Researcher: The target is an anti-sigma factor antagonist from Desulfovibrionaceae: MALNQIDEGGVVILAVDGNLDGEGTQALEEKVLSLLENGTTKLLFDFSGLDYINSSGLRVLVLAYQRLKKNSGLVAICGVKDYIQEVFEVSGYDKIFPLYSSRADALGGL

The starting design is an antibody Fv, numbered sequentially along each chain: VH: QVQLVQSGAEVKKPGASVKVSCKAFGYTFTSYPIHWVRQAPGQGLEWVGWIMPDSGRTNYAQKFQGRVTMTRDTSISTAYMELSRLRSDDTAVYYCARYLSAGLALAIWGQGTMVTVSS VL: DIQMTQSPSSVSASVGDRVTIACRASESIDNDLNWYQQRPGKAPQLLIYAASNLASGVPSRFSGSGSGTDFTLTINSLQPEDFATYYCQQTYSSPFTFGGGTKLEIK

Modelled complex:
Amino acid sequence: MALNQIDEGGVVILAVDGNLDGEGTQALEEKVLSLLENGTTKLLFDFSGLDYINSSGLRVLVLAYQRLKKNSGLVAICGVKDYIQEVFEVSGYDKIFPLYSSRADALGGL
Amino acid sequence: QVQLVQSGAEVKKPGASVKVSCKAFGYTFTSYPIHWVRQAPGQGLEWVGWIMPDSGRTNYAQKFQGRVTMTRDTSISTAYMELSRLRSDDTAVYYCARYLSAGLALAIWGQGTMVTVSS
Amino acid sequence: DIQMTQSPSSVSASVGDRVTIACRASESIDNDLNWYQQRPGKAPQLLIYAASNLASGVPSRFSGSGSGTDFTLTINSLQPEDFATYYCQQTYSSPFTFGGGTKLEIK
């Protein structure tokens, strides 16, 4: 799992390549908590390279949503593959997170 | 109709290699990972690894690292699993499978390919 | 690797019986647990995903429960077609390991 941060016009983008399971989820959680502690208010998860996400990975997304919502911030997700989209739909997270087809579309909506 | 069709049974000697194919029908091949699972005669299921058909990225169980290679040809919607340096305990039915729905459940399975390794 | 332990390894039962099969993970896997049925000579078929959700077309006599480390598959009022081998699989972390199986035989 590779994790890259990109800062774009007041939005922090976290691009994930590989799996959000085990150690990958732990790395993402640490990064998200650090960004929130340092005052991040707009967070975009770019999942165009995401191959797999388990329940612990989904909990990190919920953590980010809850923390940002509490402080009038925003979180969105872009670029999910079809089978990852199905995971969000069954879990009900498609109703919680704004889902965009691309990074450009997501930045336009944040 | 969504289905996975595998190549036919193989008989190999120890030390040889085998390459099993898995052709996908009825869906966008590059949109879903392909898993490989094996089952020795009278034994349980064992996860071998998976391949992302769009990128070709693979993940193998540690037991098979260095002996298994998973590839695909997107022009014919076909995944491959090659296992080298075969031993008698590699004798198994090899299945390809794909997720259909959430929970990462293996809802679509190929018919299986029997690989027999004997002296 | 996360080890999955099934019990019992085999069970004999009669049509109409209720059977419970256990699956235990070596560490917490939340609800990332699937159940499969395999009839002799056939590929496995998905029964339950995410611990408790019935796959499409699976009869309601099947149910799954549990979270964390301890999971159960229950079959109420066994039918002749239910005599098969049952496997759990964790999908929490790769490698996505299976339990050793539980063979359900007719008495």

How does it sit on the target?

Modeller: The structures and binding outcomes here are all computed, and none is measured. Heavy-chain CDR-H1 lies against target Asp82, Tyr83 and Glu86, while CDR-H2 forms salt bridges to target Asp51 and Lys81. CDR-H3 reaches target Tyr52, Val87 and Val90. The light-chain loops also meet target Tyr52, along with Asn54, Ser55, Ser56 and Arg59. Each variant is compared with the parent sequence, the best design so far.

Researcher: What does heavy-chain Ser31 to Lys do?

Modeller: Predicted binding is about the same, so Ser stays. This CDR-H1 residue trades a hydrogen bond with target Asp82 for a salt bridge, apparently an even exchange.

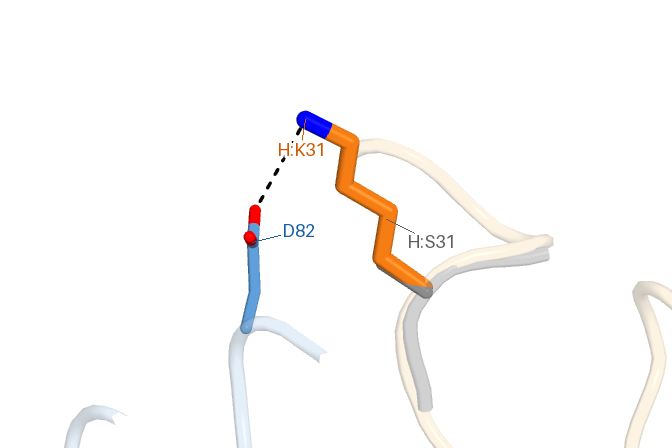
Heavy-chain Ser31 to Lys beside target Asp82, with the old side chain gray, the new one orange and the target blue. Here and below, any dashes link polar atoms that lie close in one sampled model; a bond that most other predictions lack is treated as absent in the text.

Researcher: And light-chain Asp30 to Lys?

Modeller: That variant is a poorer predicted binder and is dropped. In CDR-L1, Asp hydrogen-bonds to target Ser55 and pairs with target Arg59. Lys only grazes these and target Ser56, probably because a positive charge is unwelcome beside arginine.

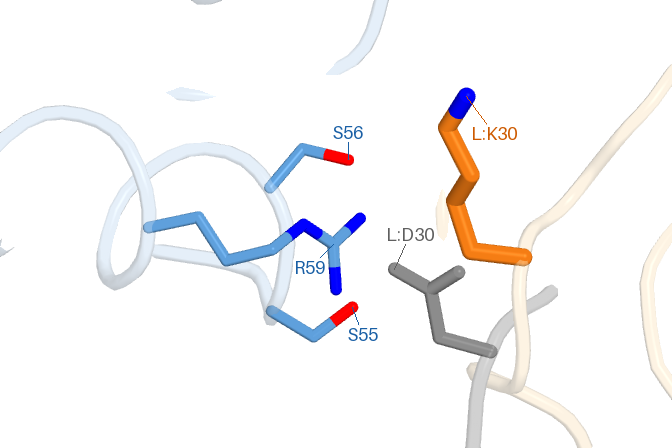
Light-chain Asp30 to Lys, with target Ser55, Ser56 and Arg59.

Researcher: How does light-chain Thr91 to Asp fare?

Modeller: It is predicted to bind far more weakly, so Thr remains. The backbone hydrogen bond from this CDR-L3 position to target Tyr52 survives, leaving the loss unexplained by contacts. Partly burying a charge may be the cost.

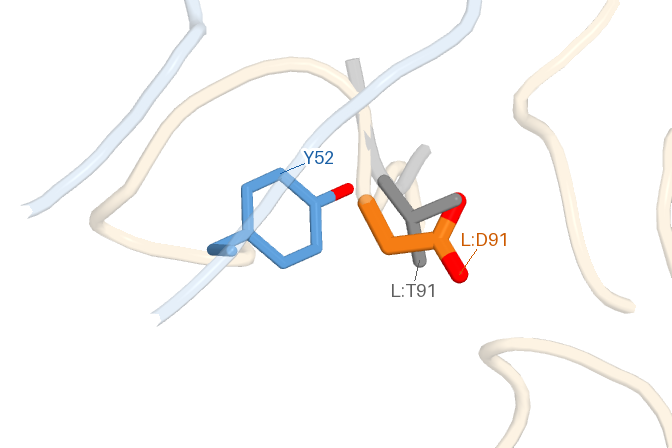
Light-chain Thr91 to Asp, with target Tyr52.

Researcher: What about heavy-chain Arg57 to Tyr?

Modeller: This is a much poorer predicted binder, and Arg is retained. From CDR-H2, Arg makes a salt bridge to target Asp51 and a hydrogen bond to the backbone of target Gly49, despite the like charge of target Lys81 nearby. The placement of Tyr is uncertain, but losing the charge pair plausibly matters.

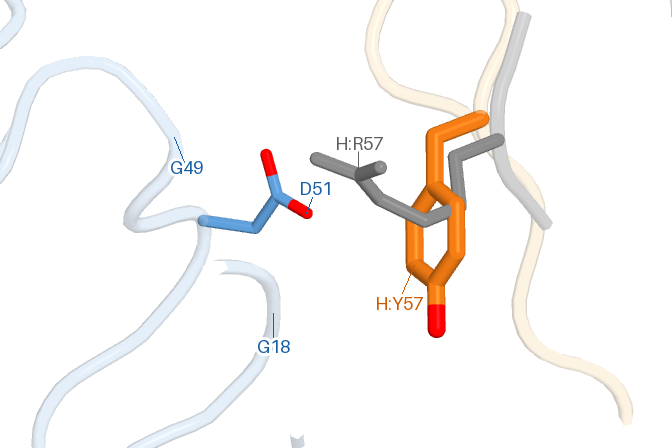
Heavy-chain Arg57 to Tyr, with target Gly18, Gly49 and Asp51.

Researcher: What comes of light-chain Asp32 to Thr?

Modeller: It is predicted to bind more weakly and is set aside. This CDR-L1 Asp hydrogen-bonds to both the backbone and side chain of target Ser55, which Thr hardly reaches. A new contact between light-chain Ser93 and target Asp21 apparently cannot compensate.

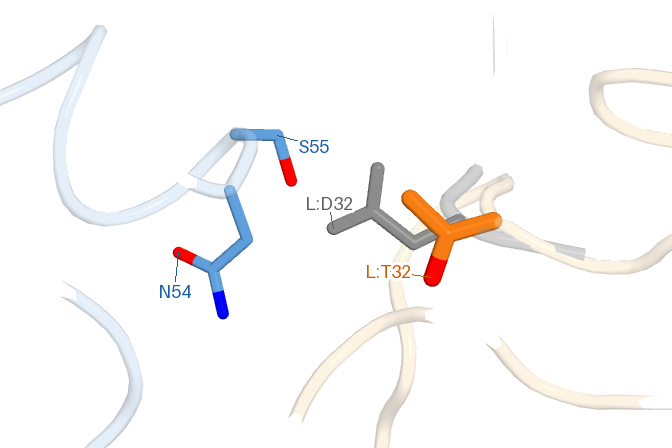
Light-chain Asp32 to Thr, with target Asn54 and Ser55.

Researcher: And heavy-chain Ala107 to Gly?

Modeller: The variant is a better predicted binder and becomes the parent sequence. Neither residue at this CDR-H3 position keeps a steady contact with the target. Elsewhere, heavy-chain Leu104 gains contact with target Tyr83, and light-chain Ser93 with target Asp21. Glycine's backbone freedom may let the loop settle differently.

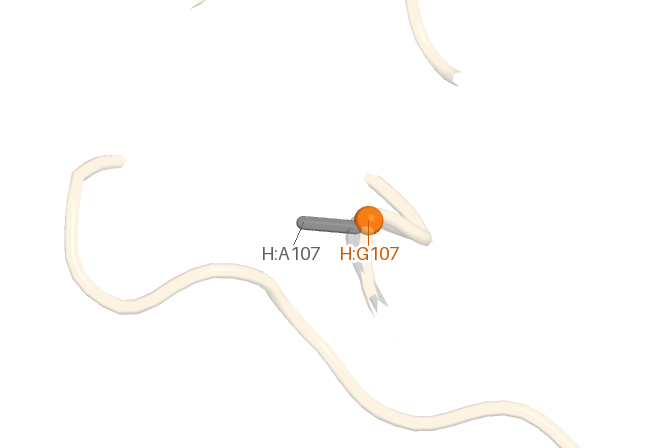
Heavy-chain Ala107 to Gly, with no target residue near enough to draw.

Researcher: What does light-chain Tyr92 to Thr do?

Modeller: Predicted binding hardly moves, and Tyr stays. Thr keeps the CDR-L3 backbone hydrogen bond to target Asn54 but gives up packing against target Asn54 and Ser56. At target Ser55, light-chain Asn31 gains a hydrogen bond, while light-chain Asp30 loses its bond and light-chain Asp32 its packing. The backbone bond from light-chain Ser94 to target Asp21 also goes. This region seems to tolerate some rearrangement.

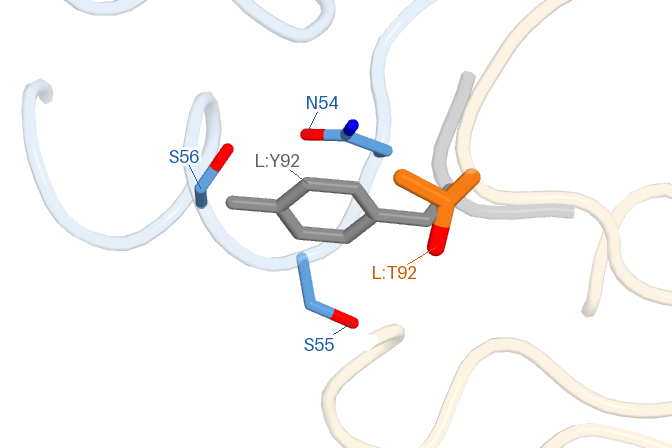
Light-chain Tyr92 to Thr, with target Asn54, Ser55 and Ser56.

Researcher: How about heavy-chain Asn59 to Asp?

Modeller: It is a comparable predicted binder and is not adopted. Either CDR-H2 residue merely brushes target Asn19, so the added charge probably has little to act on.

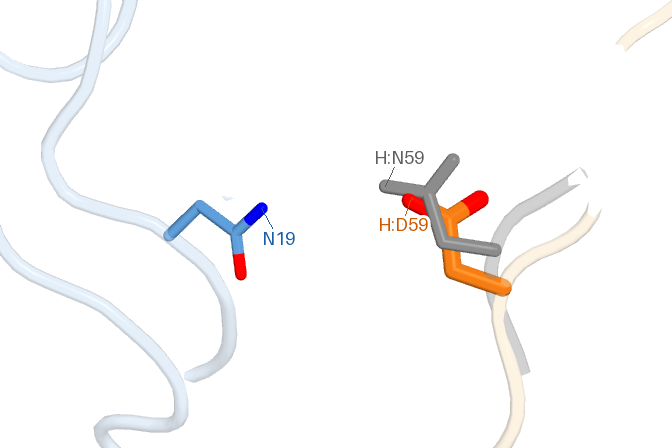
Heavy-chain Asn59 to Asp, with target Asn19.

Researcher: What happens with heavy-chain Leu104 to Ile?

Modeller: The variant is predicted to bind more weakly, so Leu is kept. From CDR-H3, Leu rests against target Tyr52, Tyr83 and Val87, whereas Ile loses Tyr83. Branching closer to the backbone seems to fit this hydrophobic patch less well.

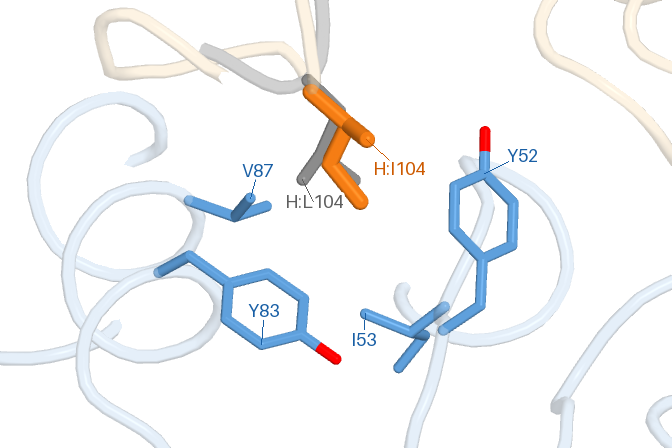
Heavy-chain Leu104 to Ile, with target Tyr52, Ile53, Tyr83 and Val87.

Researcher: And heavy-chain Tyr32 to Asp?

Modeller: A far poorer predicted binder results, and it is discarded. The CDR-H1 Tyr lies against target Tyr83 and hydrogen-bonds to target Glu86. Asp loses that bond and scarcely meets the ring, and the glutamate may also repel it.

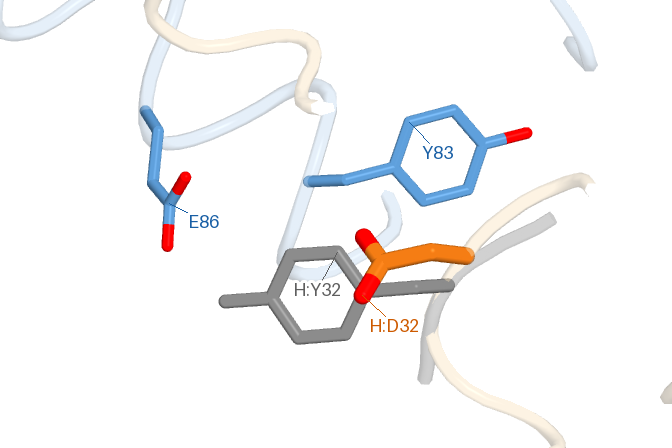
Heavy-chain Tyr32 to Asp, with target Tyr83 and Glu86.

Researcher: What about heavy-chain Leu104 to Phe?

Modeller: It is predicted to bind more tightly, and Phe joins heavy-chain Gly107 in the parent sequence. The ring keeps the contacts with target Tyr52, Tyr83 and Val87 and adds target Ile53 and Ile84. Together with the Ile variant, this suggests that reach and shape matter here beyond hydrophobicity alone.

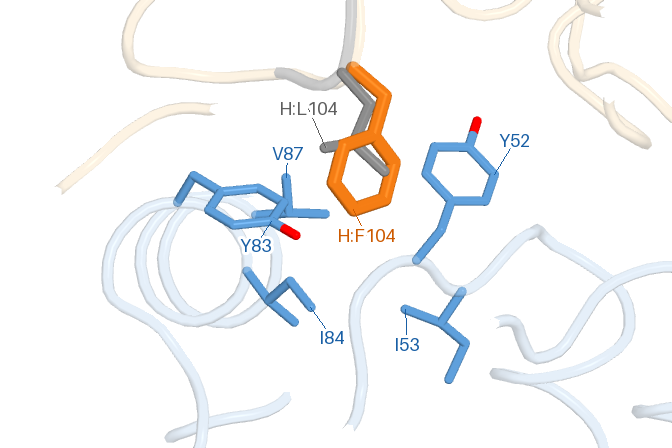
Heavy-chain Leu104 to Phe, with target Tyr52, Ile53, Tyr83, Ile84 and Val87.

Researcher: How does heavy-chain Ser31 to Arg fare?

Modeller: There is no real change in predicted binding, so the parent sequence stands. Like Lys, Arg replaces the hydrogen bond to target Asp82 with a salt bridge. The cost of taking water from the charges may offset their attraction.

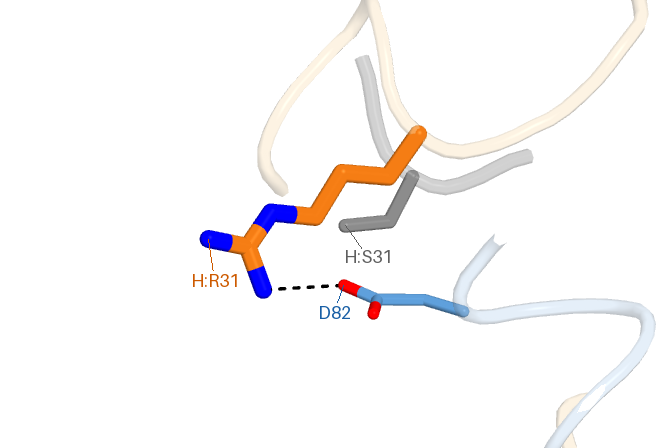
Heavy-chain Ser31 to Arg, with target Asp82.

Researcher: And light-chain Thr91 to Ile?

Modeller: It is predicted to bind about as well and is not carried forward. The backbone bond to target Tyr52 again persists. Tolerance of Ile suggests that the trouble with Asp lies in its charge rather than in losing the Thr hydroxyl.

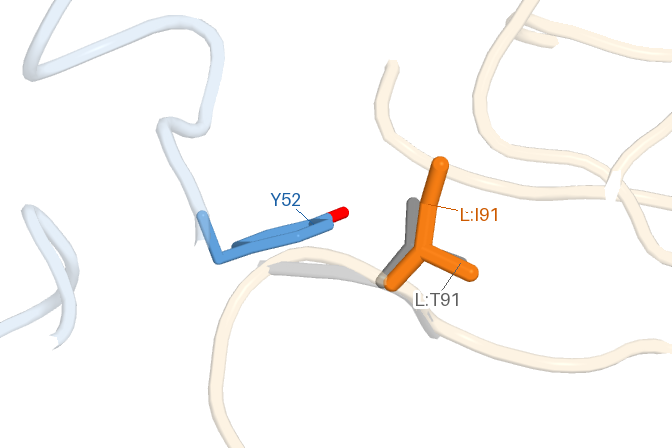
Light-chain Thr91 to Ile, with target Tyr52.

Researcher: What does heavy-chain Ser31 to Phe do?

Modeller: Predicted binding stays level, and Ser remains. Phe leans on target Asp82 without the hydrogen bond. With Lys, Arg and Phe all tolerated, side-chain identity here appears to matter little.

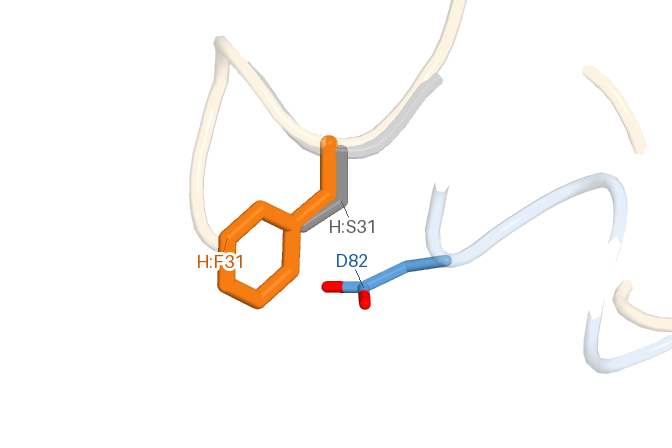
Heavy-chain Ser31 to Phe, with target Asp82.

Researcher: What comes of heavy-chain Ala102 to Gly?

Modeller: This is a better predicted binder, and the mutation enters the parent sequence. In CDR-H3, Ala only skims target Glu86 and Val90, while Gly makes a backbone hydrogen bond to that glutamate. Removing the methyl group probably lets the backbone approach or turn toward it.

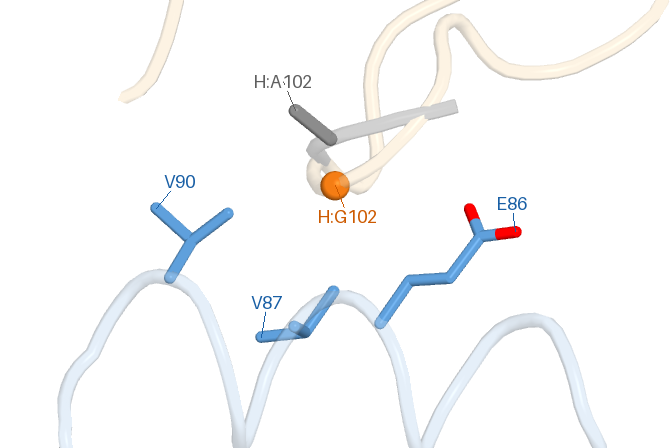
Heavy-chain Ala102 to Gly, with target Glu86, Val87 and Val90.

Researcher: How about light-chain Phe96 to Tyr?

Modeller: The two are similar predicted binders, so Phe stays in CDR-L3. Tyr still sits against target Tyr52 and adds a hydrogen bond to target Asp21, which loses its contact with light-chain Ser93. Light-chain Asp30 and Tyr92 gain hydrogen bonds to target Ser56, as does light-chain Thr91 to target Tyr52. These gains do not explain the flat outcome, though they may simply replace bonds to water.

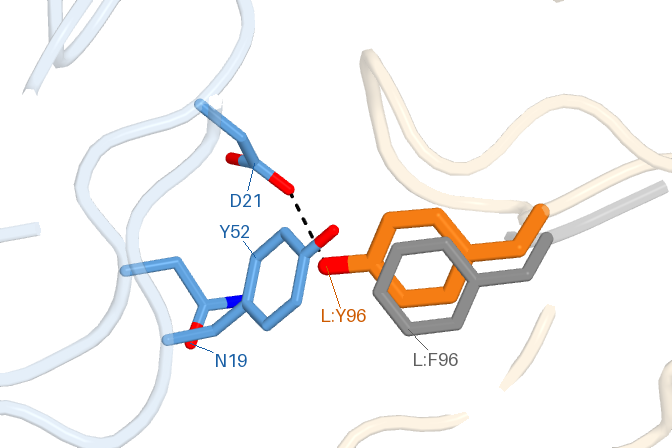
Light-chain Phe96 to Tyr, with target Asn19, Asp21 and Tyr52.

Researcher: And heavy-chain Tyr99 to Trp?

Modeller: Predicted binding is essentially unchanged, and Tyr is retained. Both CDR-H3 residues contact target Tyr83. The larger Trp also reaches target Tyr52, without evident benefit.

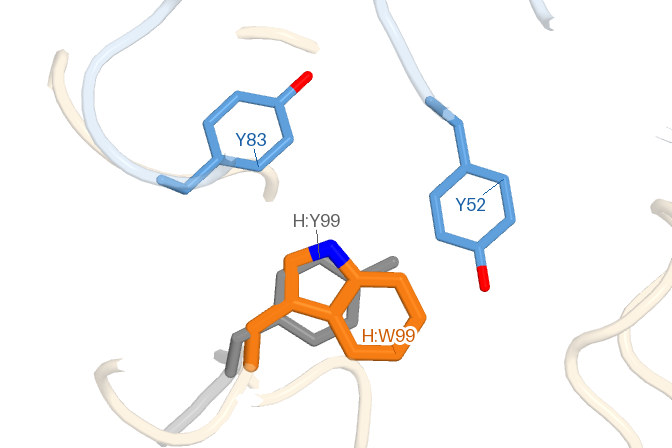
Heavy-chain Tyr99 to Trp, with target Tyr52 and Tyr83.

Researcher: Which design is best overall?

Modeller: The one combining heavy-chain Ala102 to Gly, Leu104 to Phe and Ala107 to Gly, all in CDR-H3. It is a far better predicted binder than the starting design, with a confidently modelled interface.

Its sequence is: VH: QVQLVQSGAEVKKPGASVKVSCKAFGYTFTSYPIHWVRQAPGQGLEWVGWIMPDSGRTNYAQKFQGRVTMTRDTSISTAYMELSRLRSDDTAVYYCARYLSGGFALGIWGQGTMVTVSS VL: DIQMTQSPSSVSASVGDRVTIACRASESIDNDLNWYQQRPGKAPQLLIYAASNLASGVPSRFSGSGSGTDFTLTINSLQPEDFATYYCQQTYSSPFTFGGGTKLEIK

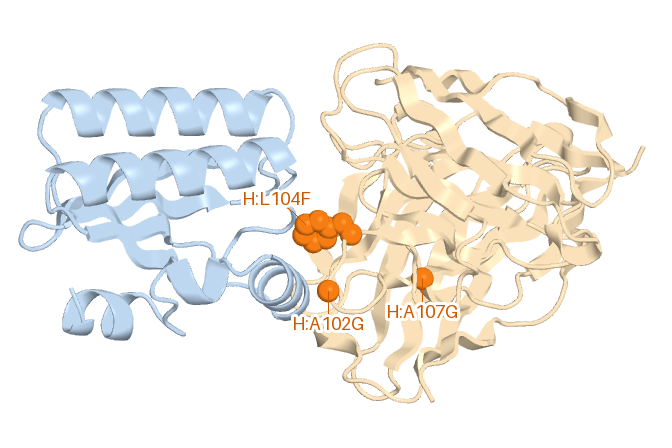
The whole final complex, with the target pale blue, the binder pale orange and the side chains that differ from the start as orange spheres.

Researcher: What does this target want from a binder?

Modeller: The predictions favor a large hydrophobic ring, Phe, at heavy-chain 104, spanning target Tyr52, Ile53, Tyr83, Ile84 and Val87. They favor Gly at heavy-chain 102, whose backbone bonds to target Glu86, and at heavy-chain 107, where the effect seems indirect.

Around that core, they favor keeping aromatic heavy-chain Tyr32 against target Tyr83 and Glu86, positive heavy-chain Arg57 by target Asp17 and Asp51, and acidic light-chain Asp30 and Asp32 at target Ser55, the former also pairing with target Arg59.

They disfavor Asp at heavy-chain 32 or light-chain 91, Tyr at heavy-chain 57, Ile at heavy-chain 104, Lys at light-chain 30 and Thr at light-chain 32. The substitutions at heavy-chain 31, 59 and 99 and light-chain 92 and 96 make little predicted difference, even when they add contacts.